Side-chain swaps in a minibinder against a Chloroflexota CinA family protein

Target sequence: MEEPLEVVLGRLLRERGLTLAVAESCTGGLIGHRITDVPGSSAYYVGSVTAYAYEAKEILLGVRHNTLYEHGAVSRETALEMARGIRRVLRADLGLAVTGIAGPGGGTEEKPVGLVYIALSAPEGEWVERHVWEGGRQANKAASAEAALDLVRRYLEGKTASGGLAGPGPSGWGEGESRRQL

Starting 66-residue minibinder: RRRRIEMPNGAEAILEEREDGSLVLHVEAERPFTAEEWAELFRIADELEAEYGANVKIRIQWPRRR

In silico complex, binder last:
Amino acid sequence: MEEPLEVVLGRLLRERGLTLAVAESCTGGLIGHRITDVPGSSAYYVGSVTAYAYEAKEILLGVRHNTLYEHGAVSRETALEMARGIRRVLRADLGLAVTGIAGPGGGTEEKPVGLVYIALSAPEGEWVERHVWEGGRQANKAASAEAALDLVRRYLEGKTASGGLAGPGPSGWGEGESRRQL
Amino acid sequence: RRRRIEMPNGAEAILEEREDGSLVLHVEAERPFTAEEWAELFRIADELEAEYGANVKIRIQWPRRR
């Protein structure tokens, strides 16, 4: 039986001694909900912010005004600033952010319904992913939460016991073989 | 498939095409990117997405500092 991602992620965070903070928008708190379903998650989970409106992203996460009005709330730029912001505000090792358009409305030709950006800010690097989900509103929120947790899992699996990341290659961060055992 | 991508700041970048059709842009840097460097990386990601018709995942790493 495969474990839920939030259980796997909790074990990895404990093993590496890392803390996680989360900034949510379109997922509405679903990521934090799943993390807190795991008993003992307070050992590694600092907390979450649900920053839905532009002003909330500016006030709570320090997302720059120009970023929001030049690129929109659903953009790589905003996702990355949200991840950095939550990491800084909550003083966590890792900051994870999700922003997007769950639907059924809110899309445009350039930014379709289902468009979601996920970002991770970490001491050794940063990740930004673009996804376009094809489900209904609740399915798109669930897919976004799953993809966000999976990004953190992949980052943690690429991290060795000594705190270094695996070098670049087919298996990259969070995937593939460990280069050594320690 | 792997393809070297030229970065204007000289960072090492490699585009990986995965079996599921997704694209991963791996970037090795000496330090965190500035806002201007990130803007260029996002522009490159947009160009790659248009060329391949697929979403790009960006992964950038640098040495940890105290």
């Amino acid at each position: 039986m495969e474990e839920p991602l939030e259980v796997v992620l909790g074990r990895l965070l404990r093993e590496r001694g890392l803390t996680l903070a989360v900034a949510e928008s379109c997922t509405g708190g679903l990521i934090g909900h799943r993390i807190t379903d795991v008993p003992g998650s307070s050992a590694y989970y600092v907390g979450s912010v649900t920053a839905y409106a532009y002003e909330a992203k500016e006030i709570l996460l320090g997302v720059r005004h120009n970023t929001l009005y030049e690129h929109g709330a659903v953009s790589r730029e905003t996702a990355l600033e949200m991840a950095r912001g939550i990491r800084r505000v909550l003083r966590a090792d890792l900051g994870l952010a999700v922003t997007g358009i769950a639907g059924p409305g809110g899309g445009t030709e350039e930014k379709p319904v289902g468009l979601v950006y996920i970002a991770l800010s970490a001491p050794e690097g940063e990740w930004v992913e673009r996804h376009v989900w094809e489900g209904g509103r609740q399915a798109n929120k669930a897919a976004s939460a799953e993809a966000a947790l999976d990004l953190v899992r992949r980052y943690l699996e690429g991290k060795t016991a000594s705190g270094g990341l695996a070098g670049p290659g087919p298996s990259g961060w969070g995937e593939g073989e460990s280069r050594r055992q320690l | 498939r792997r393809r070297r991508i030229e970065m204007p700041n000289g960072a090492e970048a490699i585009l990986e095409e995965r079996e599921d059709g997704s694209l991963v842009l791996h970037v090795e840097a000496e330090r965190p990117f500035t806002a201007e460097e990130w803007a260029e990386l996002f522009r490159i990601a947009d160009e790659l997405e248009a060329e391949y018709g697929a979403n790009v995942k960006i992964r950038i790493q640098w040495p940890r500092r105290r």

The site comprised a target strand (G125 to H131), the preceding loop (P123, E124) and nearby helices bearing R76, E77, L80, R154 and K159. The binder's fourth strand paired with the target strand through the backbones of I58 and I60. On its helix, W38 and F42 supplied aromatic packing, while D46 and E49 formed salt bridges with target R76. Below, residues numbered up to 66 are the binder's, and all higher numbers are the target's.

All structures and binding outcomes here were computed, not measured. Each variant was built on, and compared with, the best design so far, called the incumbent.

F42->L gave a far poorer predicted binder. The helix phenylalanine had rested against R76 and E77, and with leucine no reliable complex emerged. The broad, flat ring probably provided packing that a smaller, branched side chain could not.

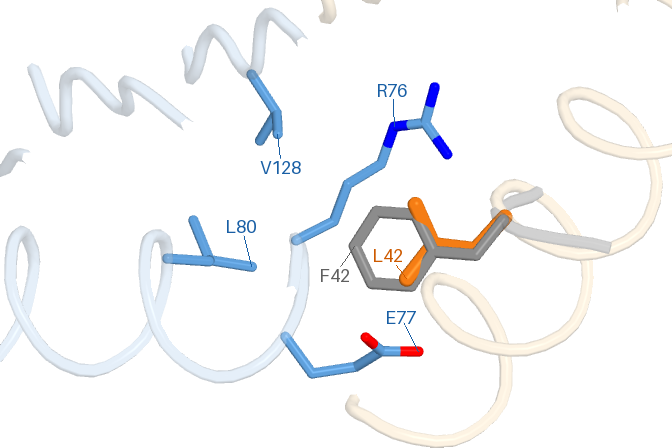
F42->L near target R76, E77, L80 and V128, with the old side chain gray, the new one orange and target residues blue. Here and below, any dashes link polar atoms that lie close in one sampled model; the text follows the consensus of the predictions, so the two can differ.

E28->L + F42->M underperformed badly in silico, with no dependable pose. E28, on the third strand, had only grazed P168, so replacing the F42 ring with a flexible chain was the likelier cause, although neither swap was isolated.

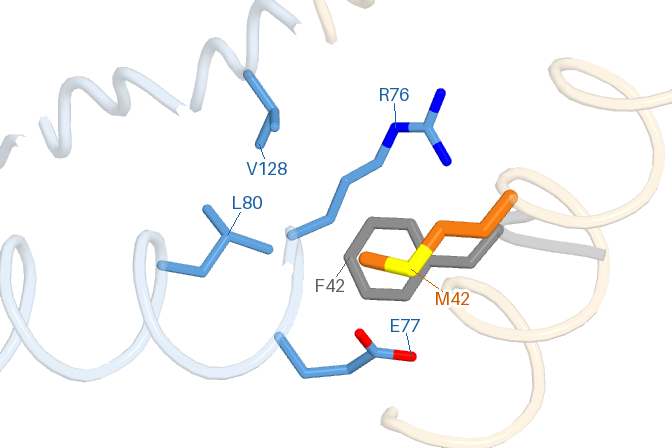
F42->M near target R76, E77, L80 and V128.

With V56->L + I58->W, predicted affinity fell sharply. L56 gained a backbone hydrogen bond to R130 that valine had lacked, and W58 kept the strand pairing while adding contact with W127 and V128. However, the binder shifted and W38 lost contact with V128, suggesting that the extra bulk fitted poorly.

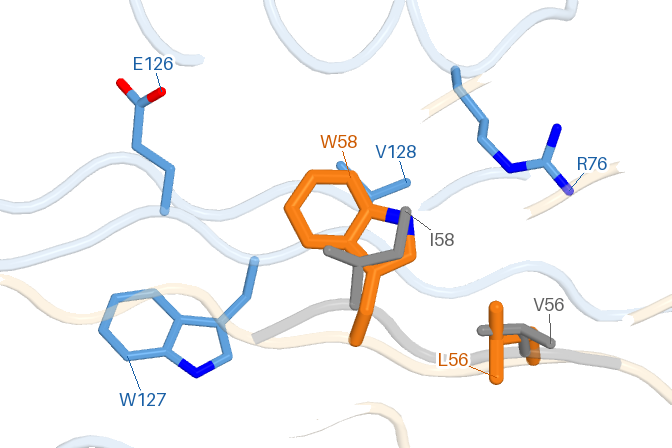
V56->L + I58->W with target R76, E126, W127 and V128.

R59->P + R64->P was inferior by the score. Position 59 still touched W127 but lost W173, and the loop salt bridge from R64 to E124 disappeared. The pose moved, bringing F42 against V128. Both swaps removed a positive charge near another (R154 and K159), but the lost contacts and proline's backbone constraints may have outweighed that relief.

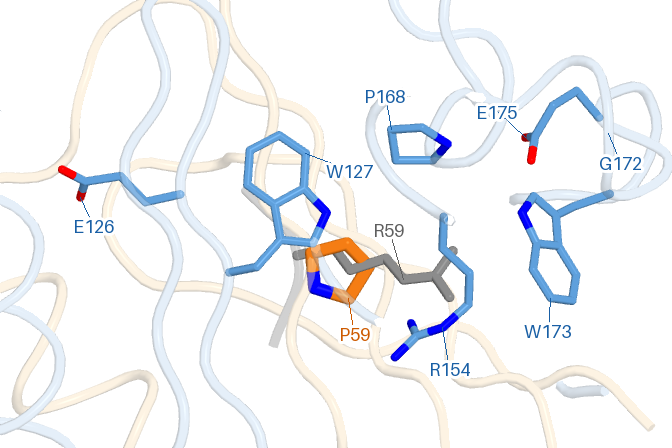
R59->P with target W127, R154 and W173.

The modelled interaction became much weaker with D46->Y + K57->R, and no pose could be trusted. Tyrosine could not reproduce the D46 salt bridge to R76, while arginine kept a positive charge where K57 had lain against E129 and near R154. The lost bridge was a plausible but unproven cause.

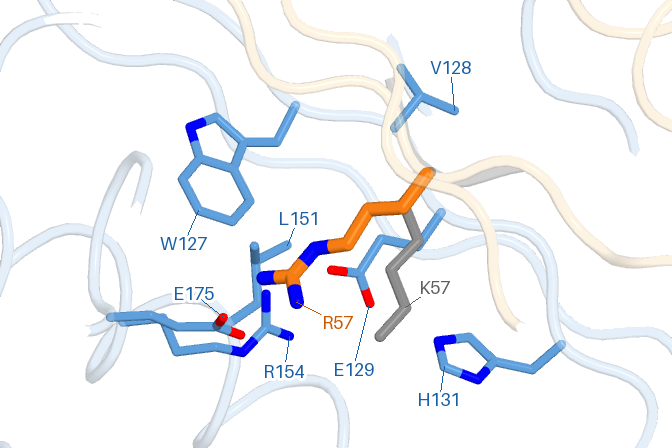
K57->R, laid onto the earlier design's pose, with target W127, E129 and R154.

N55->S + R59->Q outperformed the starting design in silico and became the incumbent. In the loop, serine preserved the asparagine's hydrogen bonding and contact with R130. On the strand, Q59 gave up W173 but hydrogen-bonded to W127 and no longer placed a positive charge near R154. The pose adjusted, and Q61 also reached W127. Relieving repulsion with a polar, strand-compatible residue may have helped, although the two swaps could not be separated.

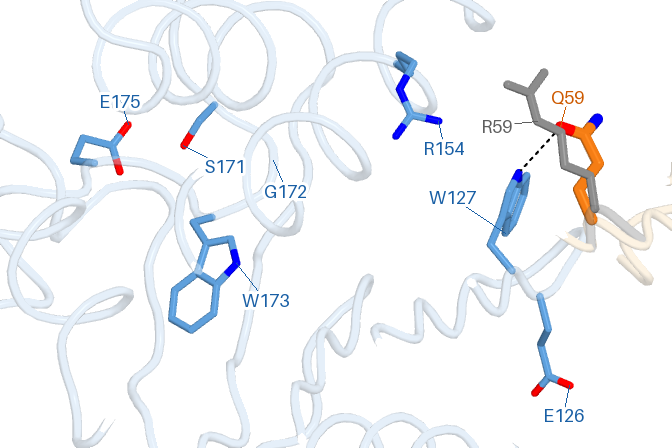
R59->Q with target W127, R154 and W173.

F42->M + E49->R was a much poorer predicted binder and yielded no credible complex. It removed the ring beside R76 and E77 and turned an acidic partner of R76 into a like charge. Either change could have unseated the helix.

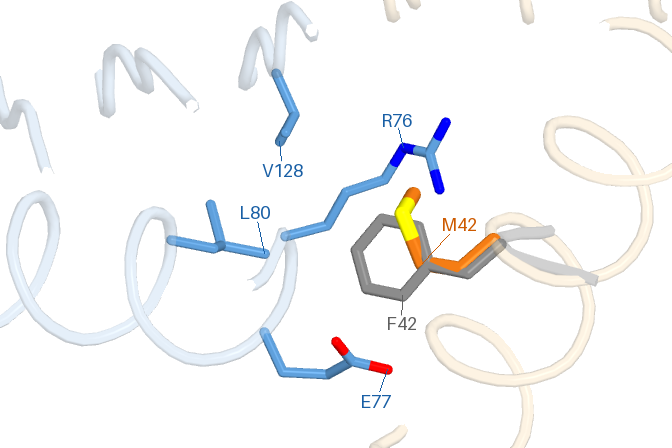
F42->M, laid onto the earlier design's pose, with target R76, E77, L80 and V128.

Predicted affinity dropped steeply with E49->D + I58->V. D49 still formed the salt bridge to R76, and V58 still paired with the V128 backbone. Both side chains were one carbon smaller, but the contacts did not explain the loss.

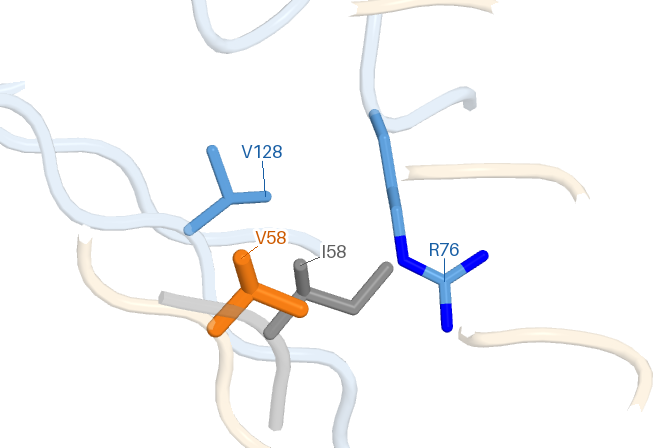
I58->V with target R76 and V128.

I58->L left the modelled interaction about unchanged and was not carried forward. Leucine retained the backbone hydrogen bond and added packing against V128, while W38 lost its contact with V128 as the pose shifted. A side chain of the same size was apparently tolerated.

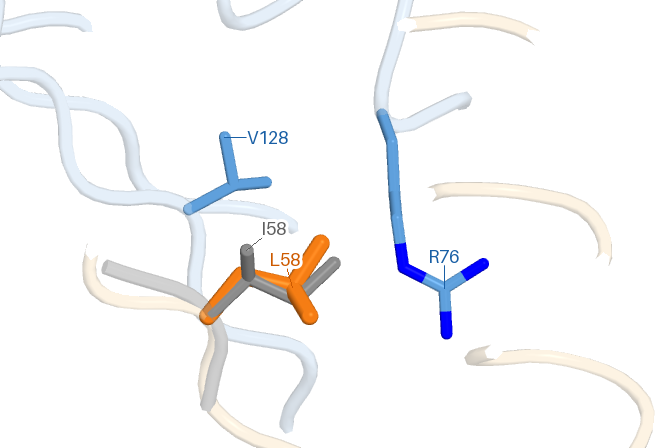
I58->L with target R76 and V128.

A54->K + I60->A was superior by the score and became the incumbent. Neither residue at loop position 54 touched the target consistently. A60 kept the backbone hydrogen bond to E126 but shed the isoleucine's packing there, and W38 lost contact with V128. Position 60 thus appeared not to need a large side chain, though the contacts left the gain unexplained.

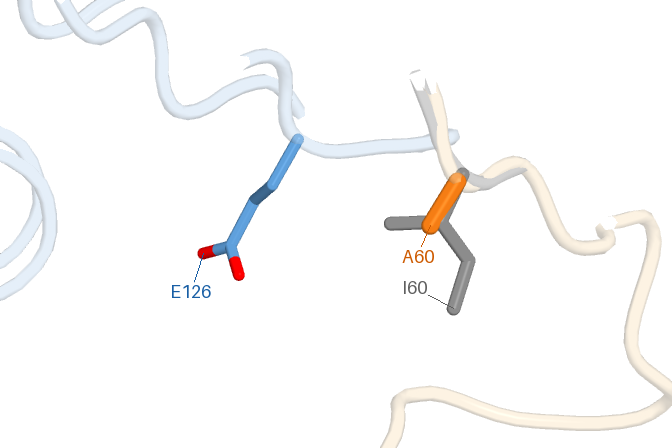
I60->A with target E126.

The modelled interaction weakened with S55->D + P63->Y. Serine had hydrogen-bonded to R130, including its backbone, and aspartate exchanged those bonds for a salt bridge. Y63 lost the proline's faint contact with P123, and the pose shifted, taking R64 away from K159. The serine bonds or the proline's rigidity may have been worth more than the new charge pair.

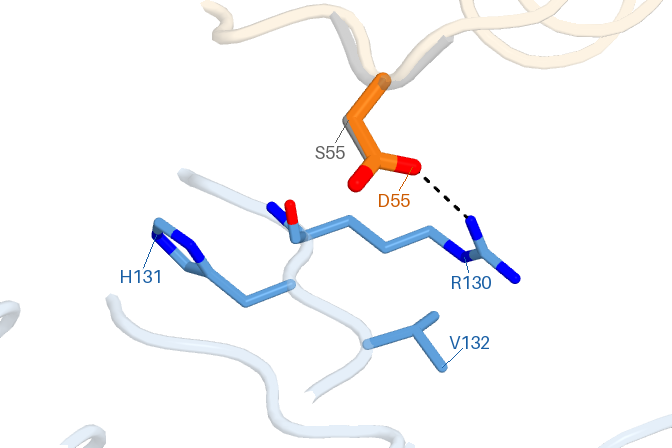
S55->D, with the old binder laid onto the new pose, beside target R130, H131 and V132.

F42->L + R65->K underperformed the incumbent in silico. Leucine reached R76 and E77 but not V128, which F42 also touched in this background, and K65 lost a marginal loop contact with P123. In the shifted pose, the V56 backbone bonded to R76 and I58 leaned on V128, apparently without making up for the missing ring.

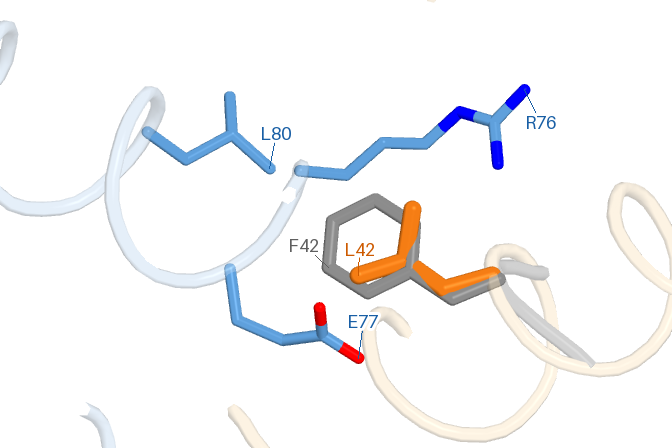
F42->L, with the old binder laid onto the new pose, beside target R76, E77 and L80.

F42->W + K57->M was far inferior by the score. Tryptophan retained R76 and E77 but touched L80 in place of V128. M57 kept the contact with E129 and removed the like charge near R154. The binder moved and S55 lost a hydrogen bond to R130, so the larger ring may have displaced it, although a cost from methionine could not be excluded.

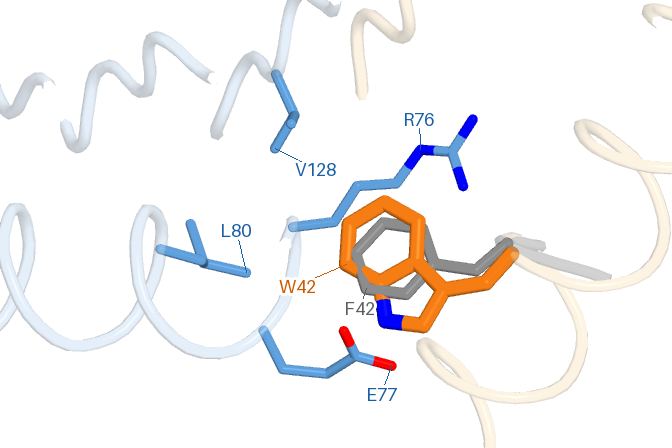
F42->W, with the old binder laid onto the new pose, beside target R76, E77, L80 and V128.

F42->K + S55->W produced a large fall in predicted affinity and no reliable pose. Lysine brought a positive charge to the ring's position beside R76, and tryptophan replaced the small hydroxyl side chain that had bonded to R130. Both were plausible liabilities.

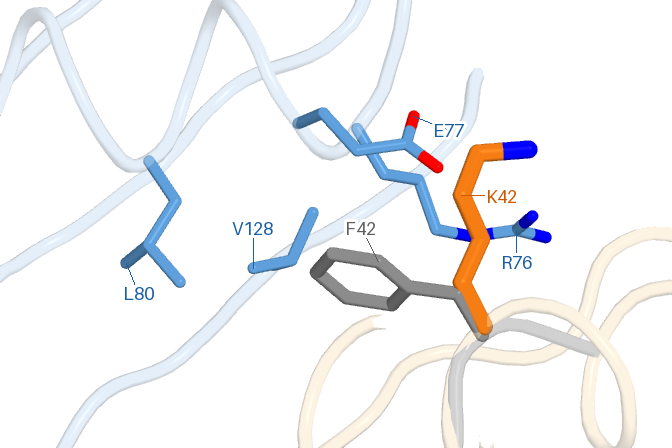
F42->K, laid onto the earlier design's pose, with target R76, E77, L80 and V128.

I44->Q + W62->Y made a far poorer predicted binder. Y62 kept the backbone bond to E124 and the contacts along E124 to E126, but traded the tryptophan's hydrogen bond to the P123 backbone for one to E126. The pose shifted and Q61 left W127. The indole may have anchored this end of the strand, but position 44, which had no steady target contact with either residue, could have affected the binder's own fold.

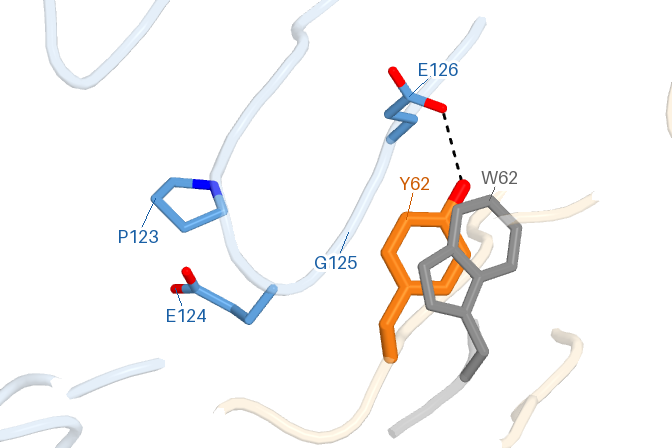
W62->Y with target P123, E124, G125 and E126.

Predicted affinity rose with Q61->N, which became the incumbent. Glutamine had simply rested against W127, whereas asparagine hydrogen-bonded to both W127 and K159. As the only swap, it accounted for the gain, probably because the shorter side chain placed its amide within reach of both partners.

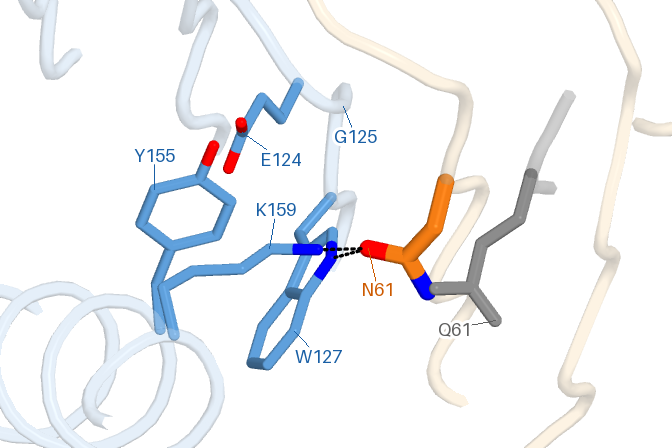
Q61->N with target W127, Y155 and K159.

The best design carried A54->K + N55->S + R59->Q + I60->A + Q61->N. It was a far better predicted binder than the start, and its interface was modelled with confidence.

Final sequence: RRRRIEMPNGAEAILEEREDGSLVLHVEAERPFTAEEWAELFRIADELEAEYGKSVKIQANWPRRR

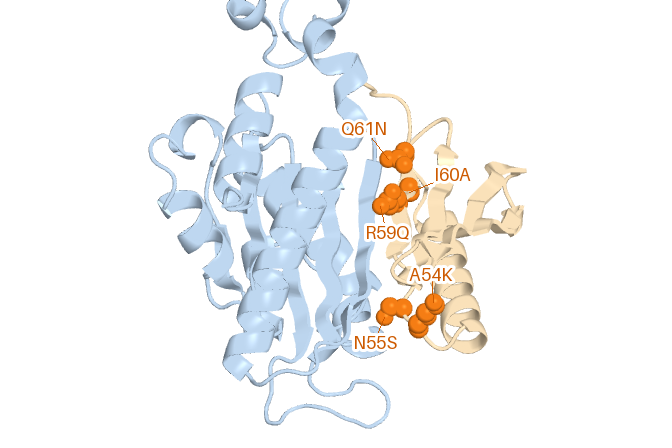
The final complex, with the target pale blue, the binder pale orange and side chains that differ from the start shown as orange spheres.

Overall, the predictions favored a binder strand paired with target E126 and V128, with isoleucine or leucine at 58 and alanine sufficient at 60. Along it they favored neutral amides, most clearly N61 bonding to W127 and K159, and also Q59 near W127 and R154. At the strand's ends, the preferred design had a small polar S55 at R130 and W62 across P123 to E126. On the helix, it kept W38 against L80 and E126, phenylalanine at 42 against R76, E77 and V128, and both D46 and E49 paired with R76.

The predictions argued against replacing F42, since every variant that did so fared worse. With less certainty, because these swaps came in pairs, they also disfavored removing or shortening the acids at R76, resizing position 58, introducing proline at 59 or 64, placing aspartate or tryptophan at 55, and exchanging W62 for tyrosine.